Mutating a nanobody against ferrous iron transport protein A

The target is ferrous iron transport protein A, represented here by a sequence that may be one domain of it.

Target sequence: MKVGENVSDGFVMELCGNRAAWQIELDGVESIDLEVVGNRIESAGYEVGIRNRLCWTFTGPCDLTLYPSGKLLVKTEDKDLAAEVAKKHVTEWAC

The site has two neighboring parts. One runs from S43 to E47 and takes in T59, G60 and P61. The other is a largely helical face where L81, V85 and W93 lie among the charged D78, D80, E84, K87 and K88.

The binder is a 113-residue nanobody, numbered sequentially along its chain rather than by an antibody scheme.

Starting sequence: EVQLVESGGGVVQPGGSLRLSCVASRITSPPSNAAWYRQTPGNQRDWLATIFGPGSQFYADSVKGRFTVSRDNAKNTVYLQMNSLRPEDTALYYCRDYTNDYWGQGTLVTVSS

This is the structural model for those sequences.
Amino acid sequence: MKVGENVSDGFVMELCGNRAAWQIELDGVESIDLEVVGNRIESAGYEVGIRNRLCWTFTGPCDLTLYPSGKLLVKTEDKDLAAEVAKKHVTEWAC
Amino acid sequence: EVQLVESGGGVVQPGGSLRLSCVASRITSPPSNAAWYRQTPGNQRDWLATIFGPGSQFYADSVKGRFTVSRDNAKNTVYLQMNSLRPEDTALYYCRDYTNDYWGQGTLVTVSS
């Protein structure tokens, strides 16, 4: 799956303007439980940085930021890596 | 100093298999520190696979089901098992240490009939 495509498996992925980062927005999701979803991301192998009501941040092969809406910011220059992270988020972390 | 050395590349016919190895001196960090990329002339390196410390694995769609990344912590070695090879898999293959952002010099894989 290539970066910049429309919704595939329940998400939209858009390049952020000034950095190699991708904003992942979940289709049909208004909010998530930050603790539940954040713990799943940590269990996948990411290290948690900031952890509060506004967002959780993660470091790993790419840096992530998780918001209460379920939005995920993925910091990578590699479009295919960002797409795979997005698929995991939809199918394993946010659901 | 950390040195990453890839090996196992060579010439193989379509449908064949190869196993690449990446050995890292002084690497002691198993989480999220290994990935495989490949590069053809005139193009940027393409991400193929990542293995995380807990053992989770991500794969690019182009190799999913054909390539498997694995790790042997006792030998500080990361492997890329490549099956069902196709001519488009011909490339220079690189191992990357995500923690320190180190790359090896690459090992050449040629898939040709």

None of these binders has been made or assayed, and all structures and binding effects are predictions.

At the start, the binder's T50 and F52 (CDR2) and Y98 (CDR3) gather around target P61, while F58 (CDR2) and framework W47 rest on the helical face. Each trial puts its mutations, always in the binder, into the running best and is compared with it.

Trial 1. S56→N + Y59→F + T99→K is far superior to the start by the score and becomes the running best. In CDR2, N56 hydrogen-bonds to the target's A44 backbone as serine did, and position 59 still only grazes target E84. Position 99, in CDR3, has no stable contact before or after. Elsewhere, framework Y37 gains a hydrogen bond to target D78 as W47 loses one, and F58 shifts from target W93 toward L81. The mutated residues' own contacts do not explain the gain.

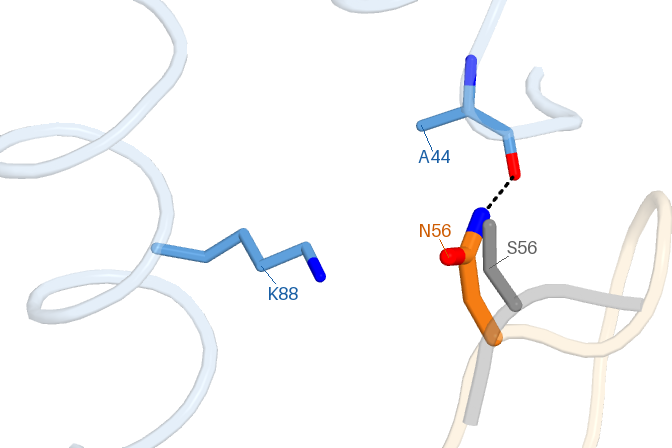
S56→N beside target A44 and K88, with the old side chain gray, the new one orange and target residues blue. Dashes in these pictures mark polar contacts in a single prediction; some don't hold up in repeat predictions, and the text doesn't count them.

Trial 2. For F52→W + F58→W, the predicted effect is strongly negative. F52 had covered target A44, G45, Y46 and P61, and F58 had lain against L81, E84, V85 and K88. With both rings enlarged, the binder has no reliable pose. The indoles may be too bulky, though either could be responsible.

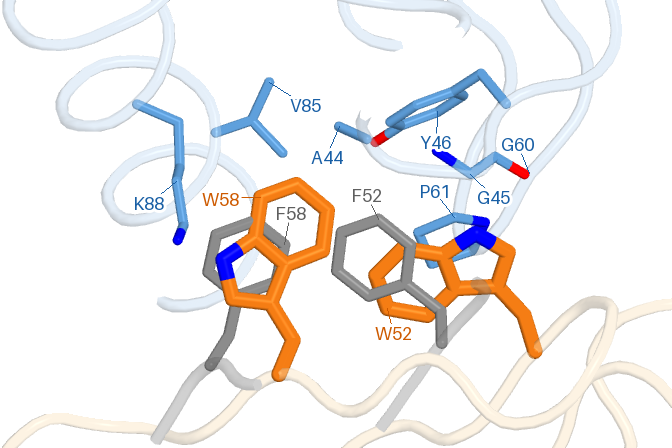
F52→W and F58→W with target A44, G45, Y46, P61, V85 and K88.

Trial 3. N33→M + F52→Y + F58→Y is far inferior by the score. N33, in CDR1, had only brushed target G60 and P61, whereas both phenylalanines were well packed. No dependable complex is modelled. Tyrosine adds a hydroxyl that needs room and a polar partner, which one of these sites may lack, but the methionine cannot be cleared either.

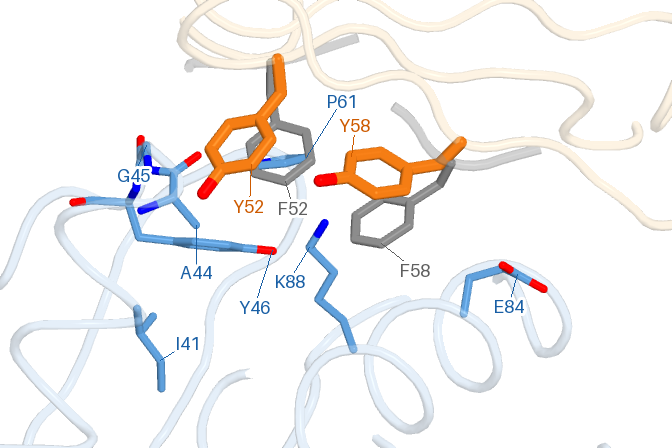
F52→Y and F58→Y, laid onto the earlier pose, near target A44, G45, Y46, P61, E84 and K88.

Trial 4. G53→S + N56→R has a large negative predicted effect, and the binder's placement becomes uncertain. G53, in CDR2, had skimmed target A44 and G45, and glycine may allow a loop shape that other residues resist. Arginine replaces the short amide that bonded to target A44, and could put a positive charge near target K88.

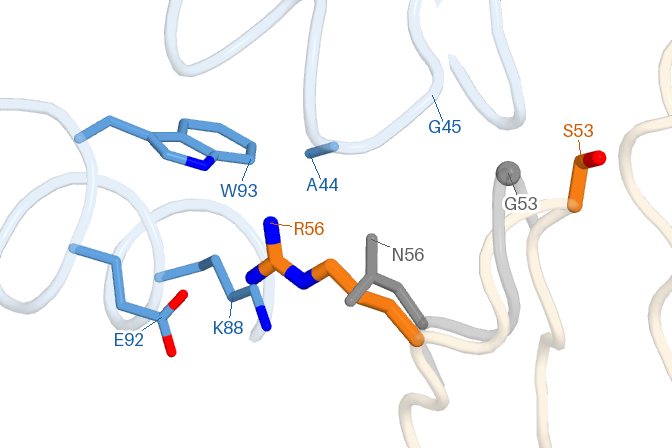
G53→S and N56→R, laid onto the earlier pose, near target A44, G45, K88, E92 and W93.

Trial 5. By the score, F52→L + P54→F is far inferior. Leucine removes the flat ring that lay over target Y46 and P61. Phenylalanine adds a large hydrophobic group at a CDR2 position where proline had lightly touched target S43, A44 and G45. With no trustworthy pose, the two effects cannot be separated.

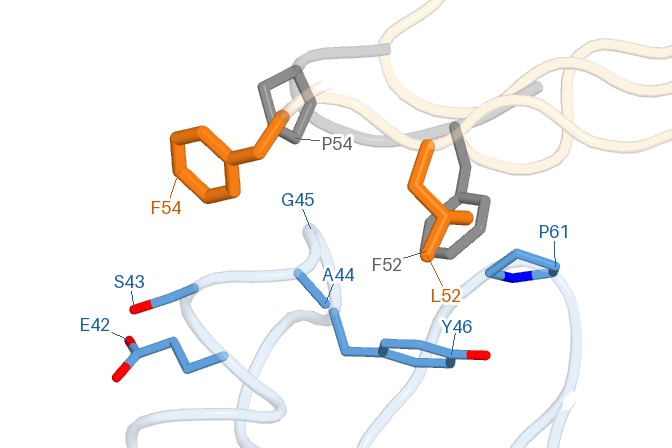
F52→L and P54→F with target S43, A44, G45, Y46 and P61.

Trial 6. The predicted effect of P54→G + F58→W + Y98→H is strongly negative, and no clear binding mode emerges. Glycine would loosen CDR2, and histidine offers target P61 a smaller ring than tyrosine did. Tryptophan at 58 again accompanies a lost pose, hinting that the space by target V85 and K88 suits a smaller ring.

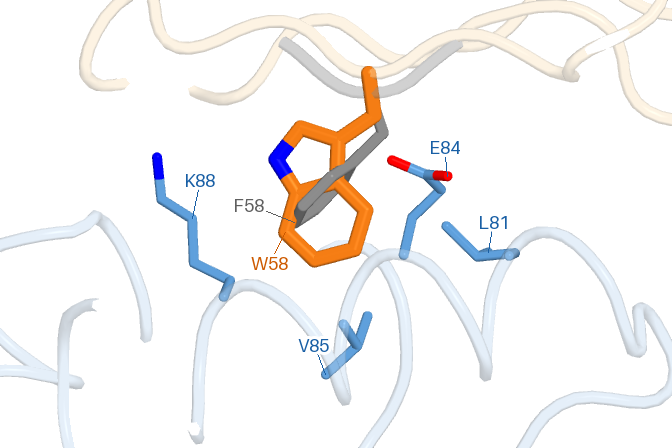
F58→W, laid onto the earlier pose, against target L81, E84, V85 and K88.

Trial 7. T50→Y + G53→T + N56→D proves far inferior by the score. T50 had fitted against target P61, where a tyrosine may crowd the neighboring binder rings. Threonine restricts the former glycine, and aspartate cannot donate a side-chain hydrogen bond to target A44 as asparagine can. These remain possibilities, since the model settles on no pose.

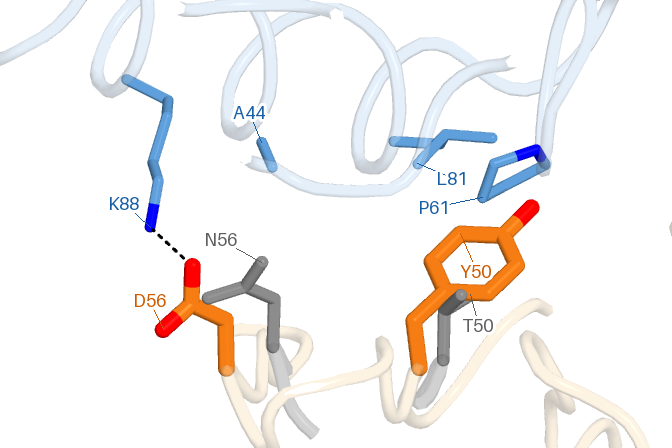
T50→Y and N56→D with target A44, P61, L81 and K88.

Trial 8. With F52→L + P54→D + N56→L, the predicted effect is large and negative. The binder gives up its ring over target P61 and its amide beside target A44, and places a charge near target S43. Where it would sit is unresolved, so no single mutation can be blamed.

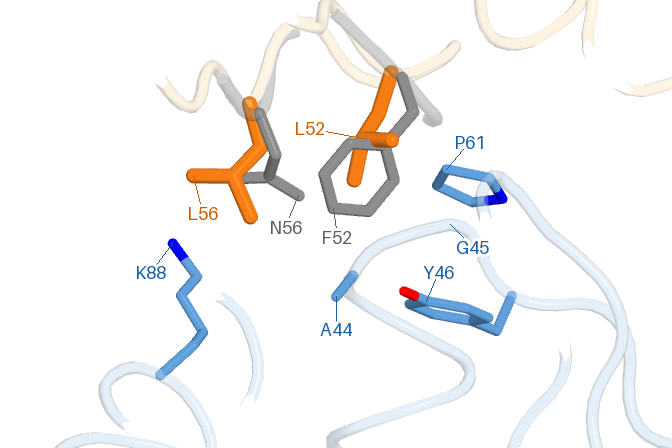
F52→L and N56→L, laid onto the earlier pose, near target A44, G45, Y46, P61 and K88.

Trial 9. P31→L + N33→W is superior by the score, and both CDR1 mutations are carried forward. Position 31 makes no lasting contact in either form. Where N33 had scarcely reached target G60 and P61, W33 spreads over target E47, T59, G60 and P61 and hydrogen-bonds to the G45 backbone. An indole offers both a broad face and an NH donor, so it is the likelier source of the gain, although it is not tried alone. Binder N56 also picks up a hydrogen bond to target K88.

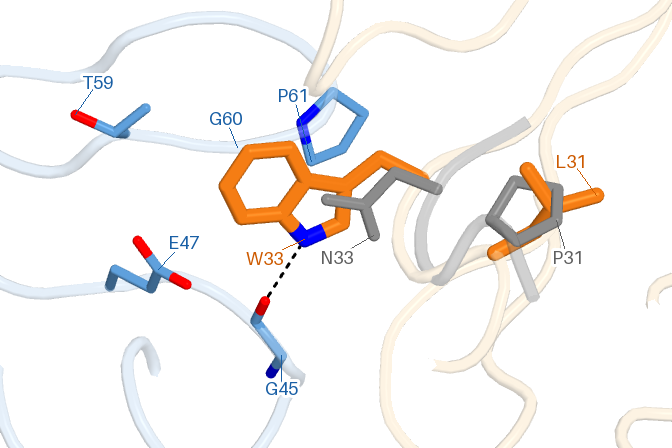
P31→L and N33→W with target G45, E47, T59, G60 and P61.

Trial 10. F58→N + Y98→W carries a strongly negative predicted effect and yields no credible pose, even with W33 present. A small polar amide probably cannot replace a phenyl ring against target L81, V85 and the hydrocarbon stems of E84 and K88. Tryptophan at 98 may also fit target P61 less well than tyrosine.

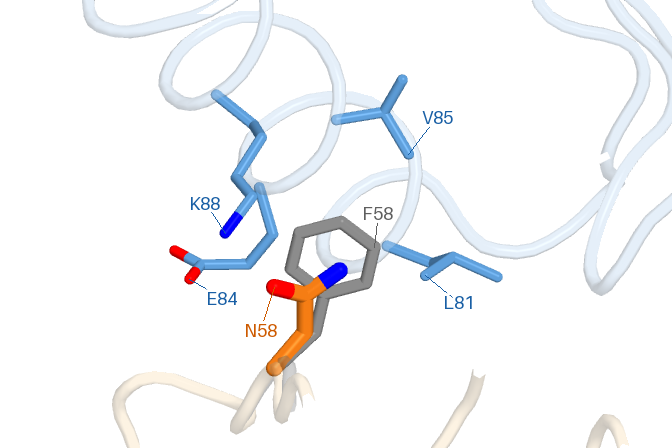
F58→N, laid onto the earlier pose, facing target L81, E84, V85 and K88.

Trial 11. G53→I + N56→I is far inferior by the score. I53 merely grazes target G45, and I56 leans on target K88 but loses asparagine's hydrogen bonds to A44 and K88. Binder W33 also loses its bond to the target's G45 backbone, and F52 slips off A44. Salt bridges from binder D61 to target K87 and binder R96 to target E77 do not compensate. Branched hydrophobic side chains seem poorly matched to this stretch of exposed backbone.

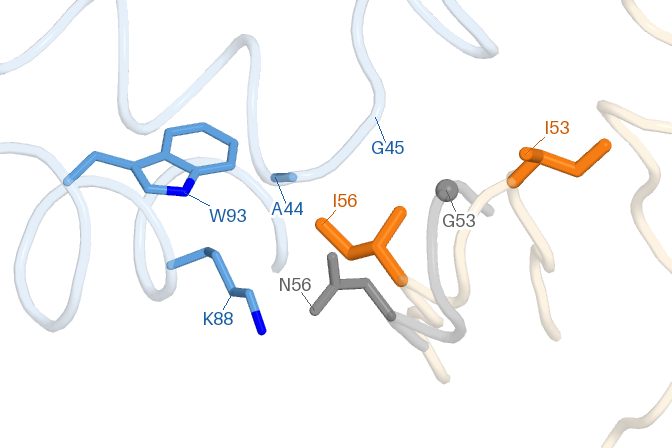
G53→I and N56→I with target A44, G45, K88 and W93.

Trial 12. The predicted effect of F52→L + Y98→F is negative. L52 still covers target Y46 and P61, touching G45 instead of A44, and F98 stays on P61. Leucine at 52 can therefore support a pose in this background. However, binder N56 loses its hydrogen bonds to target A44 and K88, and F58 leaves target L81, suggesting that CDR2 sits less snugly.

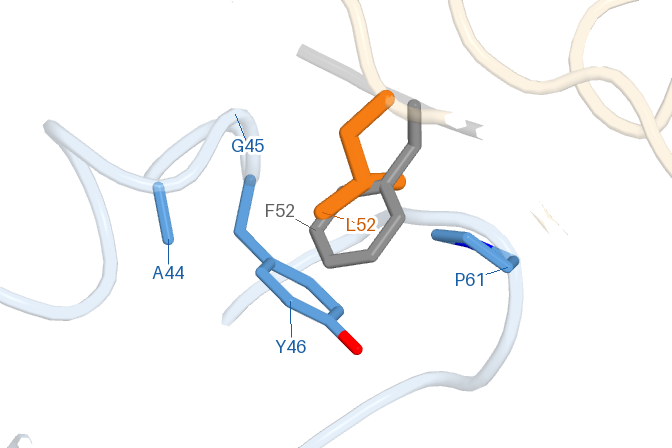
F52→L with target A44, G45, Y46 and P61.

Trial 13. F52→Y + Y98→H comes out inferior by the score. Y52 keeps phenylalanine's contacts and adds target G45. H98 remains against target P61 and gains hydrogen bonds to the backbone of G60 and P61. The only loss is the bond from binder N56 to target K88, so the contacts do not readily explain the decline. Additional contacts need not improve predicted binding.

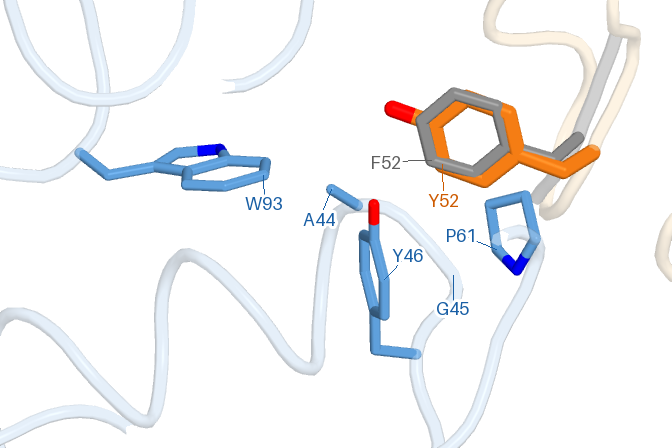
F52→Y with target A44, G45, Y46, P61 and W93.

Trial 14. For F58→K + F59→N, the predicted effect is strongly negative, and the binder adopts a different pose. K58 abandons the patch around target L81 and V85, lying against E42 and G45 and forming salt bridges with E42 and E47. N59 loses the faint contact with target E84. A lysine is plausibly unwelcome on a hydrophobic patch flanked by target K88, and its new acidic partners do not make up the loss.

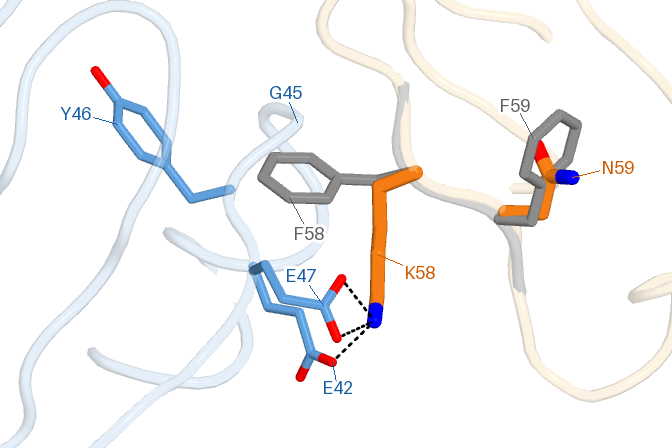
F58→K and F59→N near target E42, G45, Y46 and E47, with the old binder laid onto the new pose.

Trial 15. N56→E + F59→A is inferior by the score. E56 forms a salt bridge with target K88 and rests against A44, but no longer hydrogen-bonds to the A44 backbone. A59 grazes target E84 as phenylalanine did, and binder D61 pairs with target K87. The backbone bond may be worth more than these charge pairs, though removing the ring at 59 could also matter.

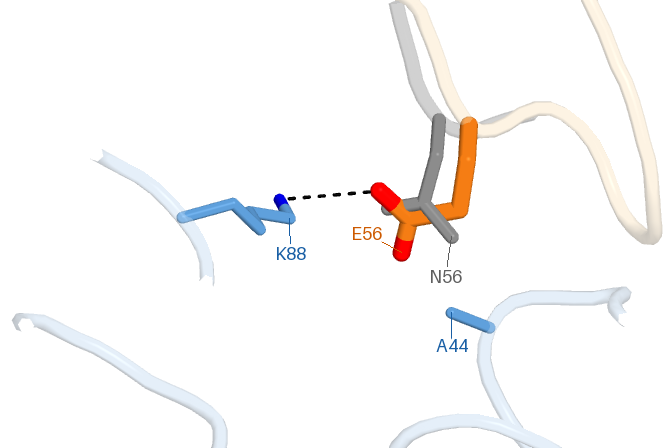
N56→E with target A44 and K88.

Trial 16. F52→Y + F58→W has a large negative predicted effect. The phenylalanines had rested on target Y46 and P61 and on the helical face, and now no reliable arrangement is found. Since Y52 kept a pose in trial 13, albeit alongside H98, suspicion falls mainly on the tryptophan at 58.

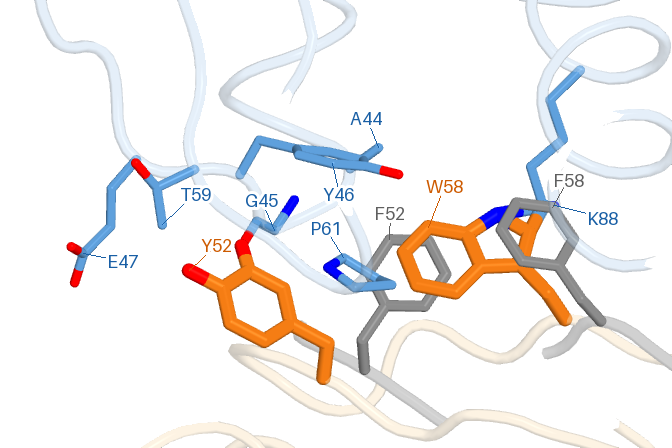
F52→Y and F58→W with target A44, G45, Y46, E47, P61 and K88.

Trial 17. The predicted effect of P54→N + F59→Y is positive, making this the running best. Proline had only skimmed target S43 to G45, whereas N54 hydrogen-bonds to the backbone of S43 and A44. An amide suits the exposed carbonyls typical of a helix end, which probably explains the gain, though it is not isolated. Y59 restores the starting residue and still just brushes target E84. Binder F58 moves from target L81 toward W93, and D61 pairs with K87, while binder F52 leaves target A44 and N56 releases K88.

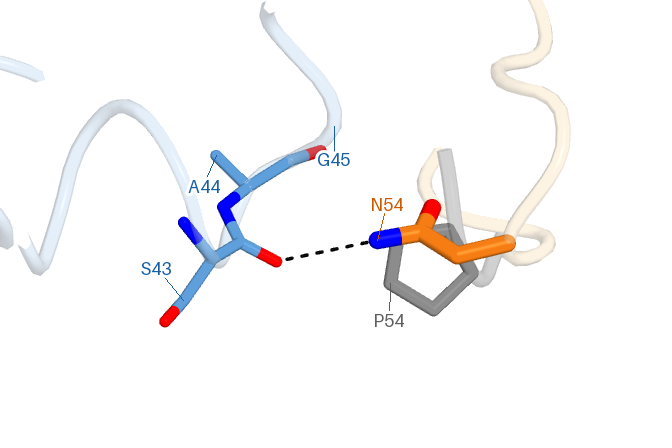
P54→N with target S43, A44 and G45.

Trial 18. N54→R + F58→V is far inferior by the score, leaving no convincing pose. Arginine is probably too long to reproduce asparagine's bonds to target S43 and A44. Valine is hydrophobic but likely too short to span target E84, V85, K88 and W93 as phenylalanine did.

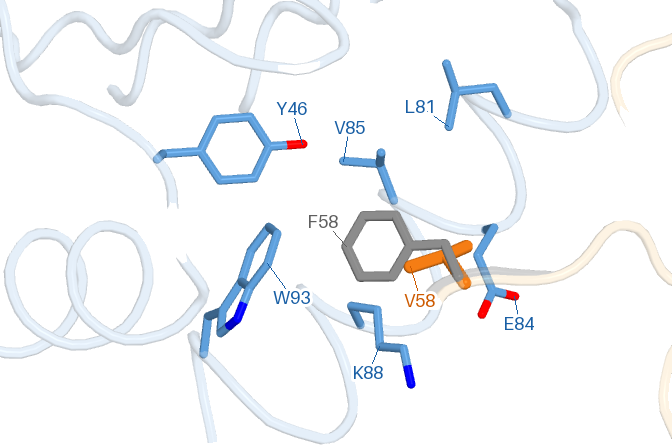
F58→V, laid onto the earlier pose, near target L81, E84, V85, K88 and W93.

The overall best is the design from trial 17, which carries P31→L + N33→W + P54→N + S56→N + T99→K. It is far superior to the start by the score, and its interface is predicted with confidence. In this model, binder K99 also forms a salt bridge with target E47.

Final sequence: EVQLVESGGGVVQPGGSLRLSCVASRITSPLSWAAWYRQTPGNQRDWLATIFGNGNQFYADSVKGRFTVSRDNAKNTVYLQMNSLRPEDTALYYCRDYKNDYWGQGTLVTVSS

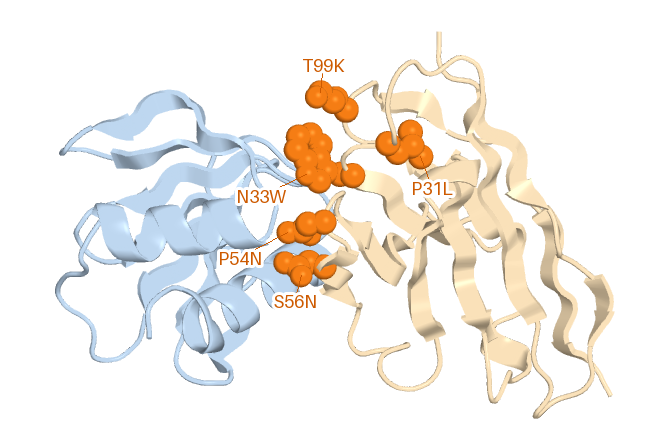
The whole final complex, with the target pale blue, the binder pale orange and side chains that differ from the start as orange spheres.

Against this target, the predictions favor a cluster around its P61: tryptophan at binder position 33, a small threonine at 50, phenylalanine at 52 and tyrosine at 98. Along the target's S43 to G45 backbone, they favor hydrogen-bond donors, namely the W33 indole and short asparagines at 54 and 56, with glycine kept at 53. On the helical face, they favor phenylalanine at 58 against target V85 and K88, supported by framework W47 on target L81 and Y37 on target D78. Binder D61, K64 and K99 complement target K87, E84 and E47.

The predictions argue most consistently against replacing F58, since every variant with a larger, smaller, polar or charged residue there fares far worse. They also disfavor adding a side chain at 53, placing charged or bulky hydrophobic residues at 54 or 56, and trading backbone hydrogen bonds for salt bridges. Because every trial combines mutations, these preferences are inferences from recurring patterns.